Biochemist: The target is a carrier domain-containing protein from Nocardia asteroides: MTHAELVSKLVEILGEVTEGAVPPNVDTTGPQSIRALKLTSVKLLAFMVEVEDVLGIEWDDDMAPDTTASFEALAGYIYRQQQEAGAR

The starting nanobody, numbered sequentially along its chain, is: DVQLVESGGGLVQPGGSLRLSCAYSGSSVRVYIVDWYRQAPGKERELVAGIPLVSWLPADSTNYADSVKGRFTISRDSAKNTVYLQMNSLKPEDTAVYYCNALTIVRITEYYYWGQGTQVTVSS

A model of the two together, with the target as the first chain:
Amino acid sequence: MTHAELVSKLVEILGEVTEGAVPPNVDTTGPQSIRALKLTSVKLLAFMVEVEDVLGIEWDDDMAPDTTASFEALAGYIYRQQQEAGAR
Amino acid sequence: DVQLVESGGGLVQPGGSLRLSCAYSGSSVRVYIVDWYRQAPGKERELVAGIPLVSWLPADSTNYADSVKGRFTISRDSAKNTVYLQMNSLKPEDTAVYYCNALTIVRITEYYYWGQGTQVTVSS
Repeated sequence: MTHAELVSKLVEILGEVTEGAVPPNVDTTGPQSIRALKLTSVKLLAFMVEVEDVLGIEWDDDMAPDTTASFEALAGYIYRQQQEAGAR
Repeated sequence: DVQLVESGGGLVQPGGSLRLSCAYSGSSVRVYIVDWYRQAPGKERELVAGIPLVSWLPADSTNYADSVKGRFTISRDSAKNTVYLQMNSLKPEDTAVYYCNALTIVRITEYYYWGQGTQVTVSS
């Protein structure tokens, strides 16, 4: 998937996890676009786990905390992980 | 299913120390958060401390009840699948059964698992 497609997919999943509280037109720009939503730890956890399930990936246990701060950073992490799997 | 086994409870004098252990295991689900709770006779179960088992949760996810701050320390050893509660400067009011609690997520739903508890008695 492209980075832009990943951002769109992340917004879709977050909308499902938050039961519509995060709308499809949420601002995805900037380095704090997820952190600014002030999700509870449980909602952020549920989002991250659902992303793993939908995209068939595993988060690294030592992933940097700022990776979850924005849609762009998180999509970038996923994109790089997909490129590394393909480069094998 | 997750299984939790607490250990390290016992009888200790005021001012003493104990270290509780919570060993967690399960073949099909991942544990994301472990909390310690306690329940004194005639009281409701209360949160004592919690720790995330993954790095991508916010740093403030490690937390303590006000009544234990500065005296208790929660820590983890992921290689041993174990969470510890180091309890220092113990007081008679810390007397309780201590339970560990594990949070898992399956398909956006939270599941909580409990251990059987370990008794801590602080008495002179």

Structural biologist: Every structure and every effect on binding here is computed, with no experimental measurement behind it.

Biochemist: The first step makes L57→Y in the nanobody's CDR2 and L103→R in its CDR3. Both leucines rest on target L45. What happens?

Structural biologist: The variant scores below the starting design, which remains the running best. No reliable pose emerges. A charge beside greasy L45 could be costly, but this pair alone cannot separate the mutations.

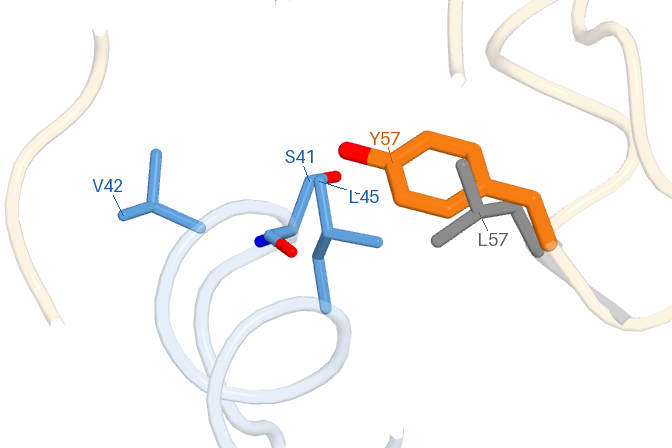
L57→Y near target S41, V42 and L45, with the old side chain gray, the new one orange and target residues blue. Only one of the repeated predictions is pictured each time, with dashes for its possible hydrogen bonds; the text follows the consensus of the predictions, so the two can differ.

Biochemist: What about S55→K with P58→M in CDR2? S55 hydrogen-bonds to the backbone of target D61 and M63 and touches D62, while P58 lies against target L44.

Structural biologist: That scores about level, so neither is kept. K55 touches D62 and bonds to D61 backbone to backbone, while M58 finds no steady partner. The serine side chain and the proline's contact both seem dispensable here.

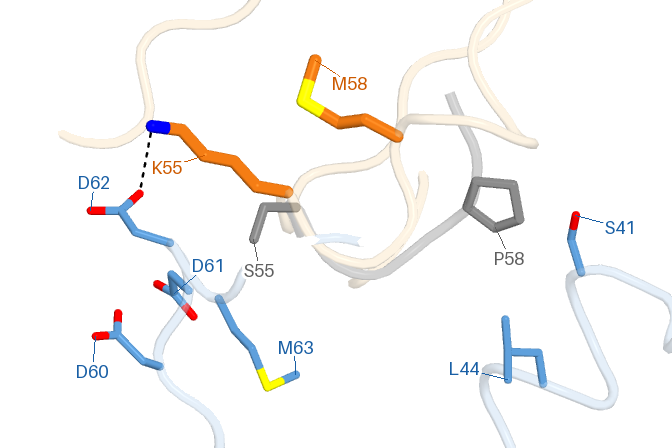
S55→K and P58→M with target L44 and D60 through M63.

Biochemist: Next come Y32→D in CDR1 and P58→Q. The tyrosine covers target L45 and V49, and the proline meets L44.

Structural biologist: This falls below the running best, and its placement is uncertain. Aspartate is probably a poor substitute for a ring on hydrophobic helix residues, though glutamine may contribute.

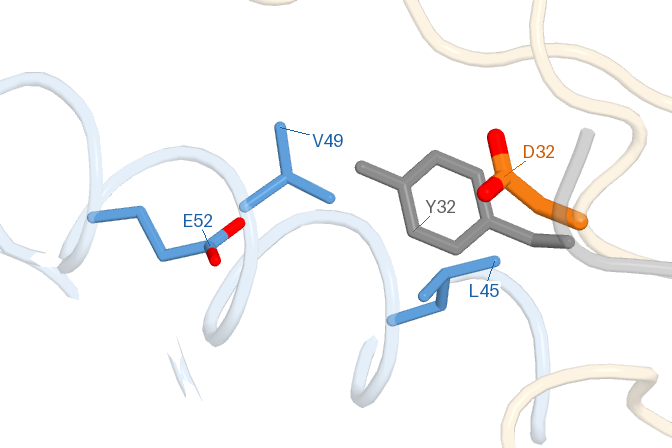
Y32→D beside target L45, V49 and E52.

Biochemist: Suppose L57→Y, at the contact with target L45, comes with R107→E in CDR3, where arginine grazes target E50 and D53.

Structural biologist: The score is essentially unchanged, and the running best stays. Y57 packs against target S41 and L45 and hydrogen-bonds to S41, while E107 makes no lasting contact. Tyrosine apparently fits, which casts suspicion on L103→R in the first step.

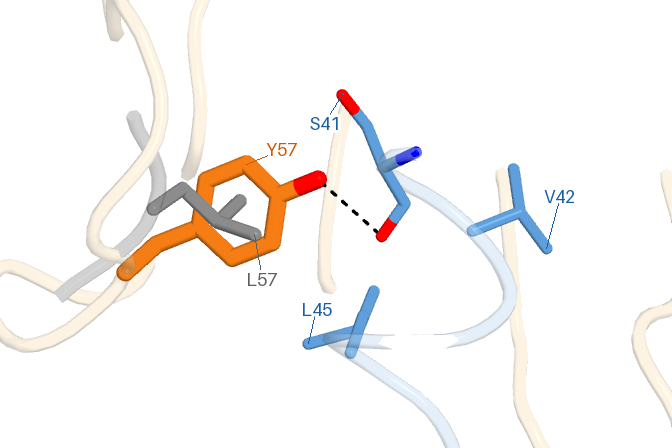
L57→Y with target S41, V42 and L45.

Biochemist: And S55→A with L103→H? The serine bonds to the target's D61 and M63 backbone, and the leucine touches L45.

Structural biologist: They score below the running best, with no trustworthy pose. Since lysine was tolerated at 55, I lean toward the loss of L103 as the cause.

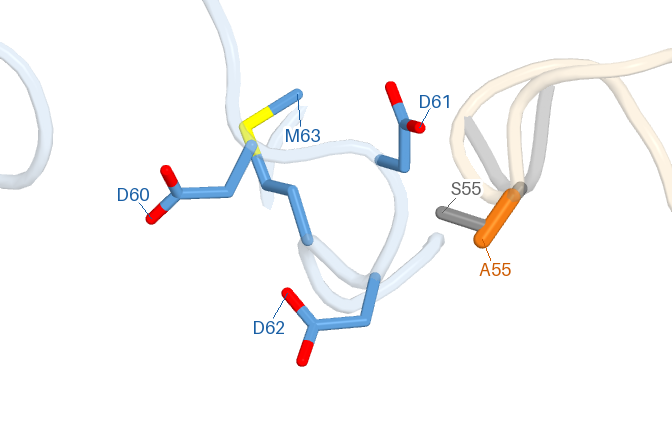
S55→A beside target D60 through M63.

Biochemist: How do P58→T and L103→E fare, replacing side chains against target L44 and L45, respectively?

Structural biologist: Also below, and the model cannot place the nanobody with confidence. Both mutations bring polar groups to a hydrophobic surface, which plausibly disfavors burying it.

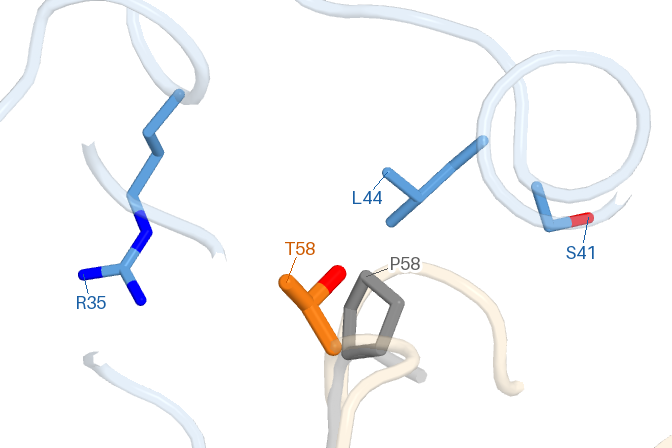
P58→T near target R35, S41 and L44.

Biochemist: Now take L57→M and, in CDR3, I108→R. The leucine contacts target L45, and the isoleucine leans on target E50.

Structural biologist: This pair scores above the starting design and becomes the running best. M57 spreads across target S41, L44 and L45, and nanobody I33 now reaches L45 too. R108 still packs against E50 and forms salt bridges with it and target E16. A flexible hydrophobe seems to suit the greasy patch, and a cation the acidic one, but either could drive the gain.

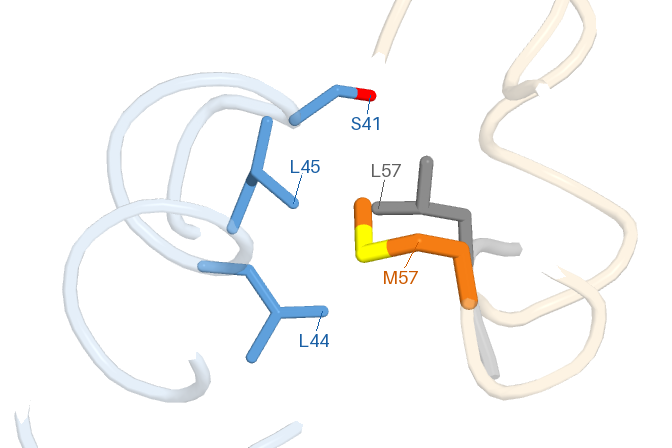
L57→M with target S41, L44 and L45.

Biochemist: On that background come I105→F and T109→E in CDR3. I105 sits on target L45, A46 and V49, while T109 has no steady partner.

Structural biologist: The result scores above the running best, so both are carried forward. F105 touches the same residues, perhaps covering them more fully, and E109 makes no stable contact. In CDR2, W56 gains packing and a backbone hydrogen bond with target T68. The ring is the likelier contributor, though it is not tested alone.

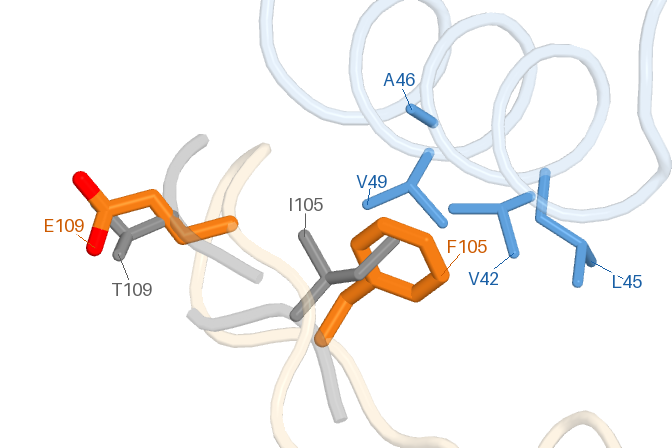
I105→F and T109→E with target V42, L45, A46 and V49 drawn.

Biochemist: What of Y32→H with E110→M? Y32 lies over target L45 and V49, and E110, in CDR3, rests against target V42.

Structural biologist: That lands far below the running best, without a dependable pose. Histidine, like aspartate earlier, may cover the hydrophobic patch poorly, but losing E110 could matter as well.

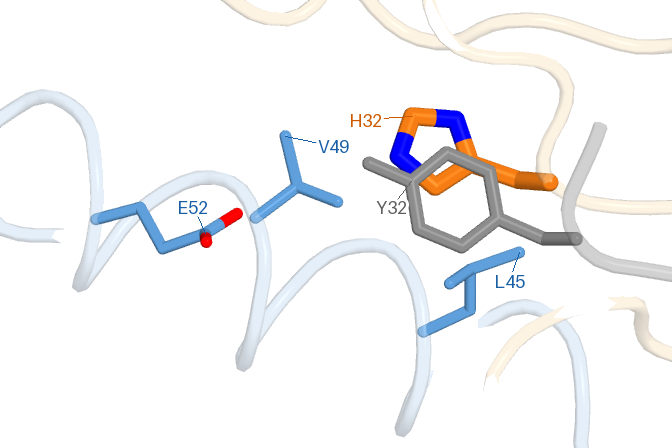
Y32→H near target L45, V49 and E52.

Biochemist: Then P58→F and L103→W. Proline contacts target L44, and L103 now only brushes target V42 and L45.

Structural biologist: The score drops far below the running best, and the binding pose is unresolved. Both replacements are hydrophobic, so greasiness alone is not enough. The large rings may crowd the interface or distort the loops.

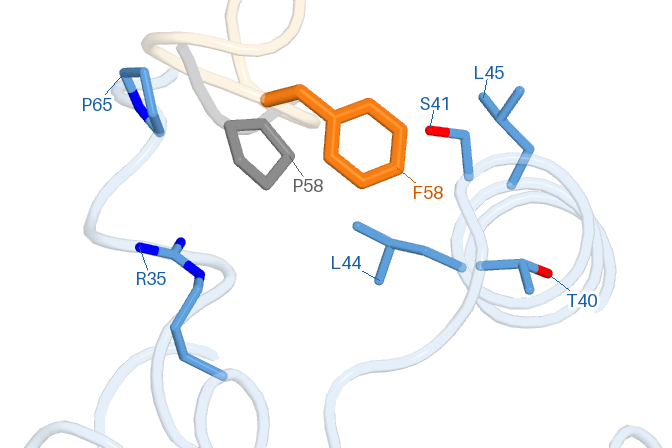
P58→F, with the variant laid onto the earlier design's pose, near target R35, S41, L44 and L45.

Biochemist: How about V54→L in CDR2 with R107→Q? Valine skims target L45, and arginine skims target V49 and D53.

Structural biologist: Far below the running best. L54 only grazes target D61, and Q107 has no steady partner. Nanobody R108 adds a salt bridge to target D53, while E110 leaves V42. These modest changes do not explain so large a drop.

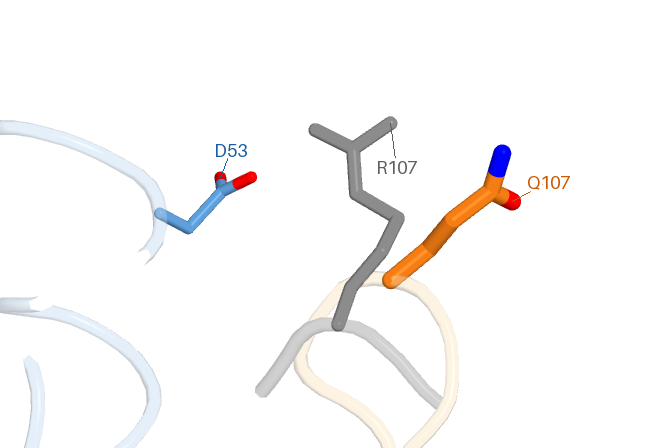
R107→Q with target D53.

Biochemist: Consider R30→K in CDR1 with S55→D. R30 forms a salt bridge with target D61, and S55 bonds to the backbone of D61 and M63.

Structural biologist: Together they score above the running best and take its place. K30 preserves the bridge, while D55 touches target D62 and bonds to D61 backbone to backbone. Nanobody V54 and W56 now pack against D61, and W56 adds a backbone bond with M63. Charge hardly explains an aspartate among aspartates, so I suspect CDR2 seats better, through either mutation or both.

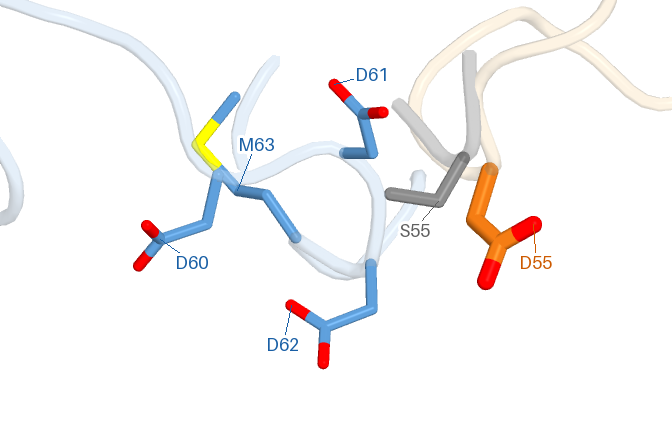
S55→D beside target D60 through M63.

Biochemist: Next are R107→W and E110→L. R107 just reaches target V49, and E110 packs against target V42.

Structural biologist: This variant scores far below the running best. W107 finds no stable contact, and L110 scarcely meets V42. Nanobody I33 and M57 lose target L45, although L103 gains it and new polar contacts form with target S41 and D53. The added hydrophobes may shift the fit without being buried themselves.

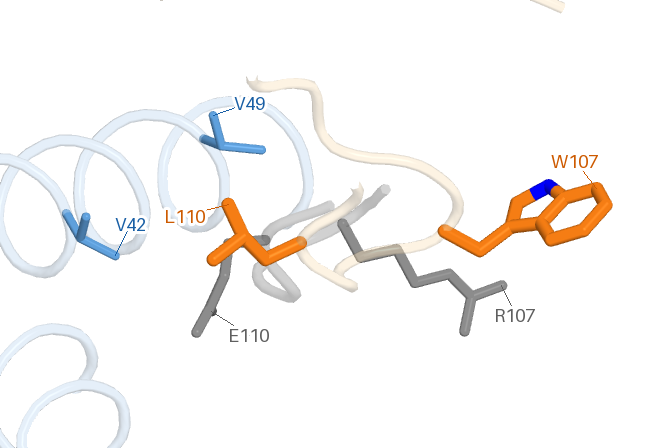
E110→L and R107→W with target V42 and V49.

Biochemist: What do F105→Y and R108→N do? F105 covers target L45, A46 and V49, and R108 bridges target E16 and E50.

Structural biologist: They put the design far below the running best. Y105 keeps the same partners, but N108 trades both salt bridges for packing and a hydrogen bond with target D53. Nanobody P58 and E110 also lose target R35 and V42, respectively. The missing charge is my main suspect.

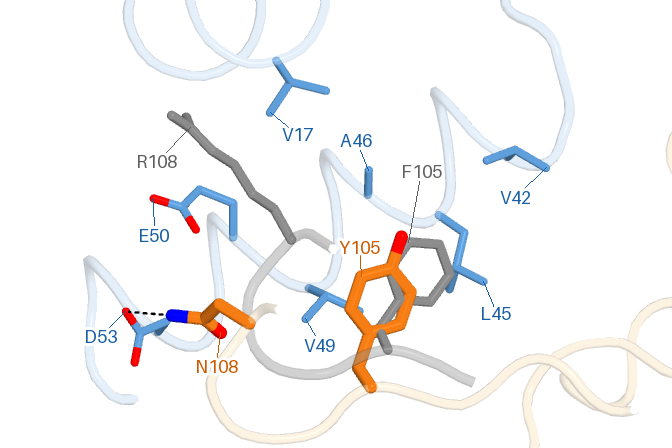
F105→Y and R108→N with target L45, A46, V49, E50 and D53.

Biochemist: And P58→Y with R108→L? Proline touches target R35 and L44, while arginine pairs with E16 and E50.

Structural biologist: Again the score is far below. Y58 retains only L44, and L108 packs against target V49 and E50 but cannot form salt bridges. Nanobody M57 loses L44, and E110 loses V42. Both the lost charge and the bulk at 58 may hurt.

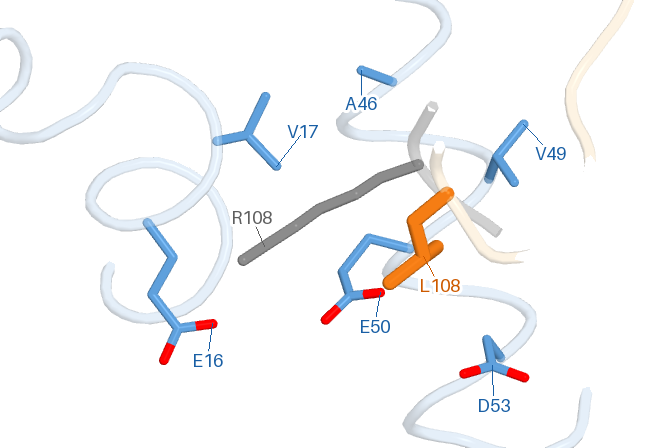
R108→L near target E16, V49, E50 and D53.

Biochemist: Take F105→I, at the ring on target L45, A46 and V49, together with R108→W, at the bridges to E16 and E50.

Structural biologist: That scores below the running best, though by a smaller margin. I105 keeps L45 and V49, while W108 packs against A46 and E50. Tryptophan's broad surface may partly offset the lost salt bridges.

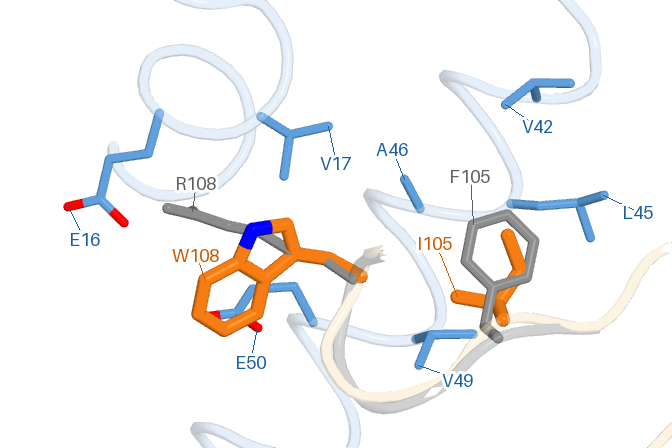
F105→I and R108→W with target E16, L45, A46, V49 and E50.

Biochemist: What if those same residues, with the same starting contacts, undergo F105→W and R108→S?

Structural biologist: The design comes in far below the running best. W105 still covers target L45, A46 and V49, and S108 hydrogen-bonds to target E50 and D53. P58 loses target R35, and E110 loses V42. Neutral hydrogen bonds seem a poor replacement for arginine's salt bridges, though the bigger ring may share the cost.

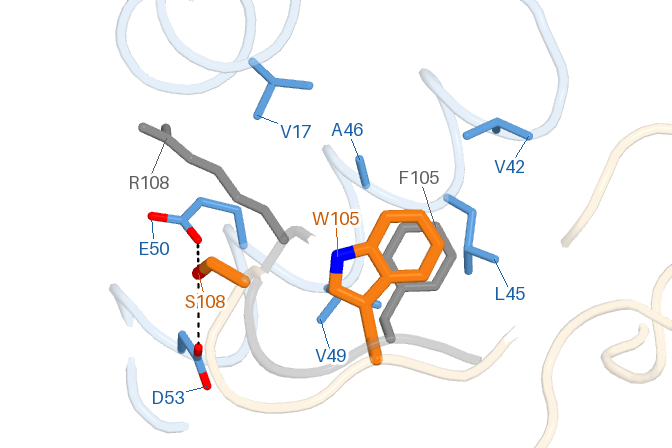
F105→W and R108→S with target L45, A46, V49, E50 and D53.

Biochemist: Which design is best overall?

Structural biologist: The one carrying R30→K, S55→D, L57→M, I105→F, I108→R and T109→E. It scores far above the start, with a confidently predicted interface: DVQLVESGGGLVQPGGSLRLSCAYSGSSVKVYIVDWYRQAPGKERELVAGIPLVDWMPADSTNYADSVKGRFTISRDSAKNTVYLQMNSLKPEDTAVYYCNALTFVRREEYYYWGQGTQVTVSS

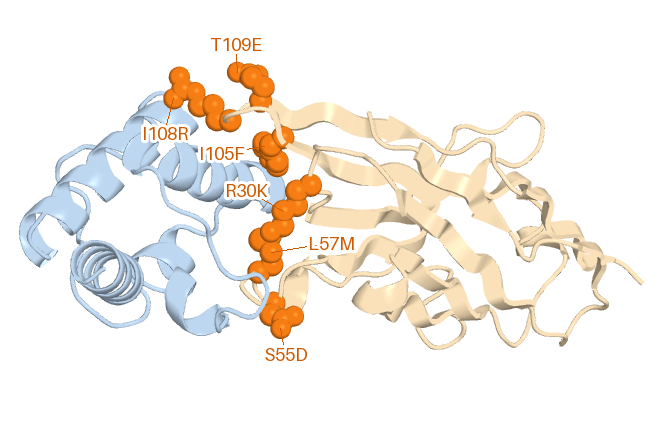
The whole final complex, with the target pale blue, the nanobody pale orange and side chains that differ from the start as orange spheres.

Biochemist: So what does this target want from a binder?

Structural biologist: The predictions favor hydrophobic cover for the target helix around L44, L45, A46 and V49, supplied by nanobody Y32, I33, M57, compact P58 and aromatic F105. W56 spans target L45, M48, W59, M63 and T68, though no step tests it. Positive side chains suit the acidic flanks, with K30 at target D61 and R108 at E16 and E50. Backbone hydrogen bonds from nanobody 55 and 56 hold the target's D61–M63 loop, and E110 rests on V42.

The predictions disfavor replacing Y32, L103 or E110, putting large rings at 58, and removing the charge at 108. Because the mutations come in pairs, each of these preferences remains an inference.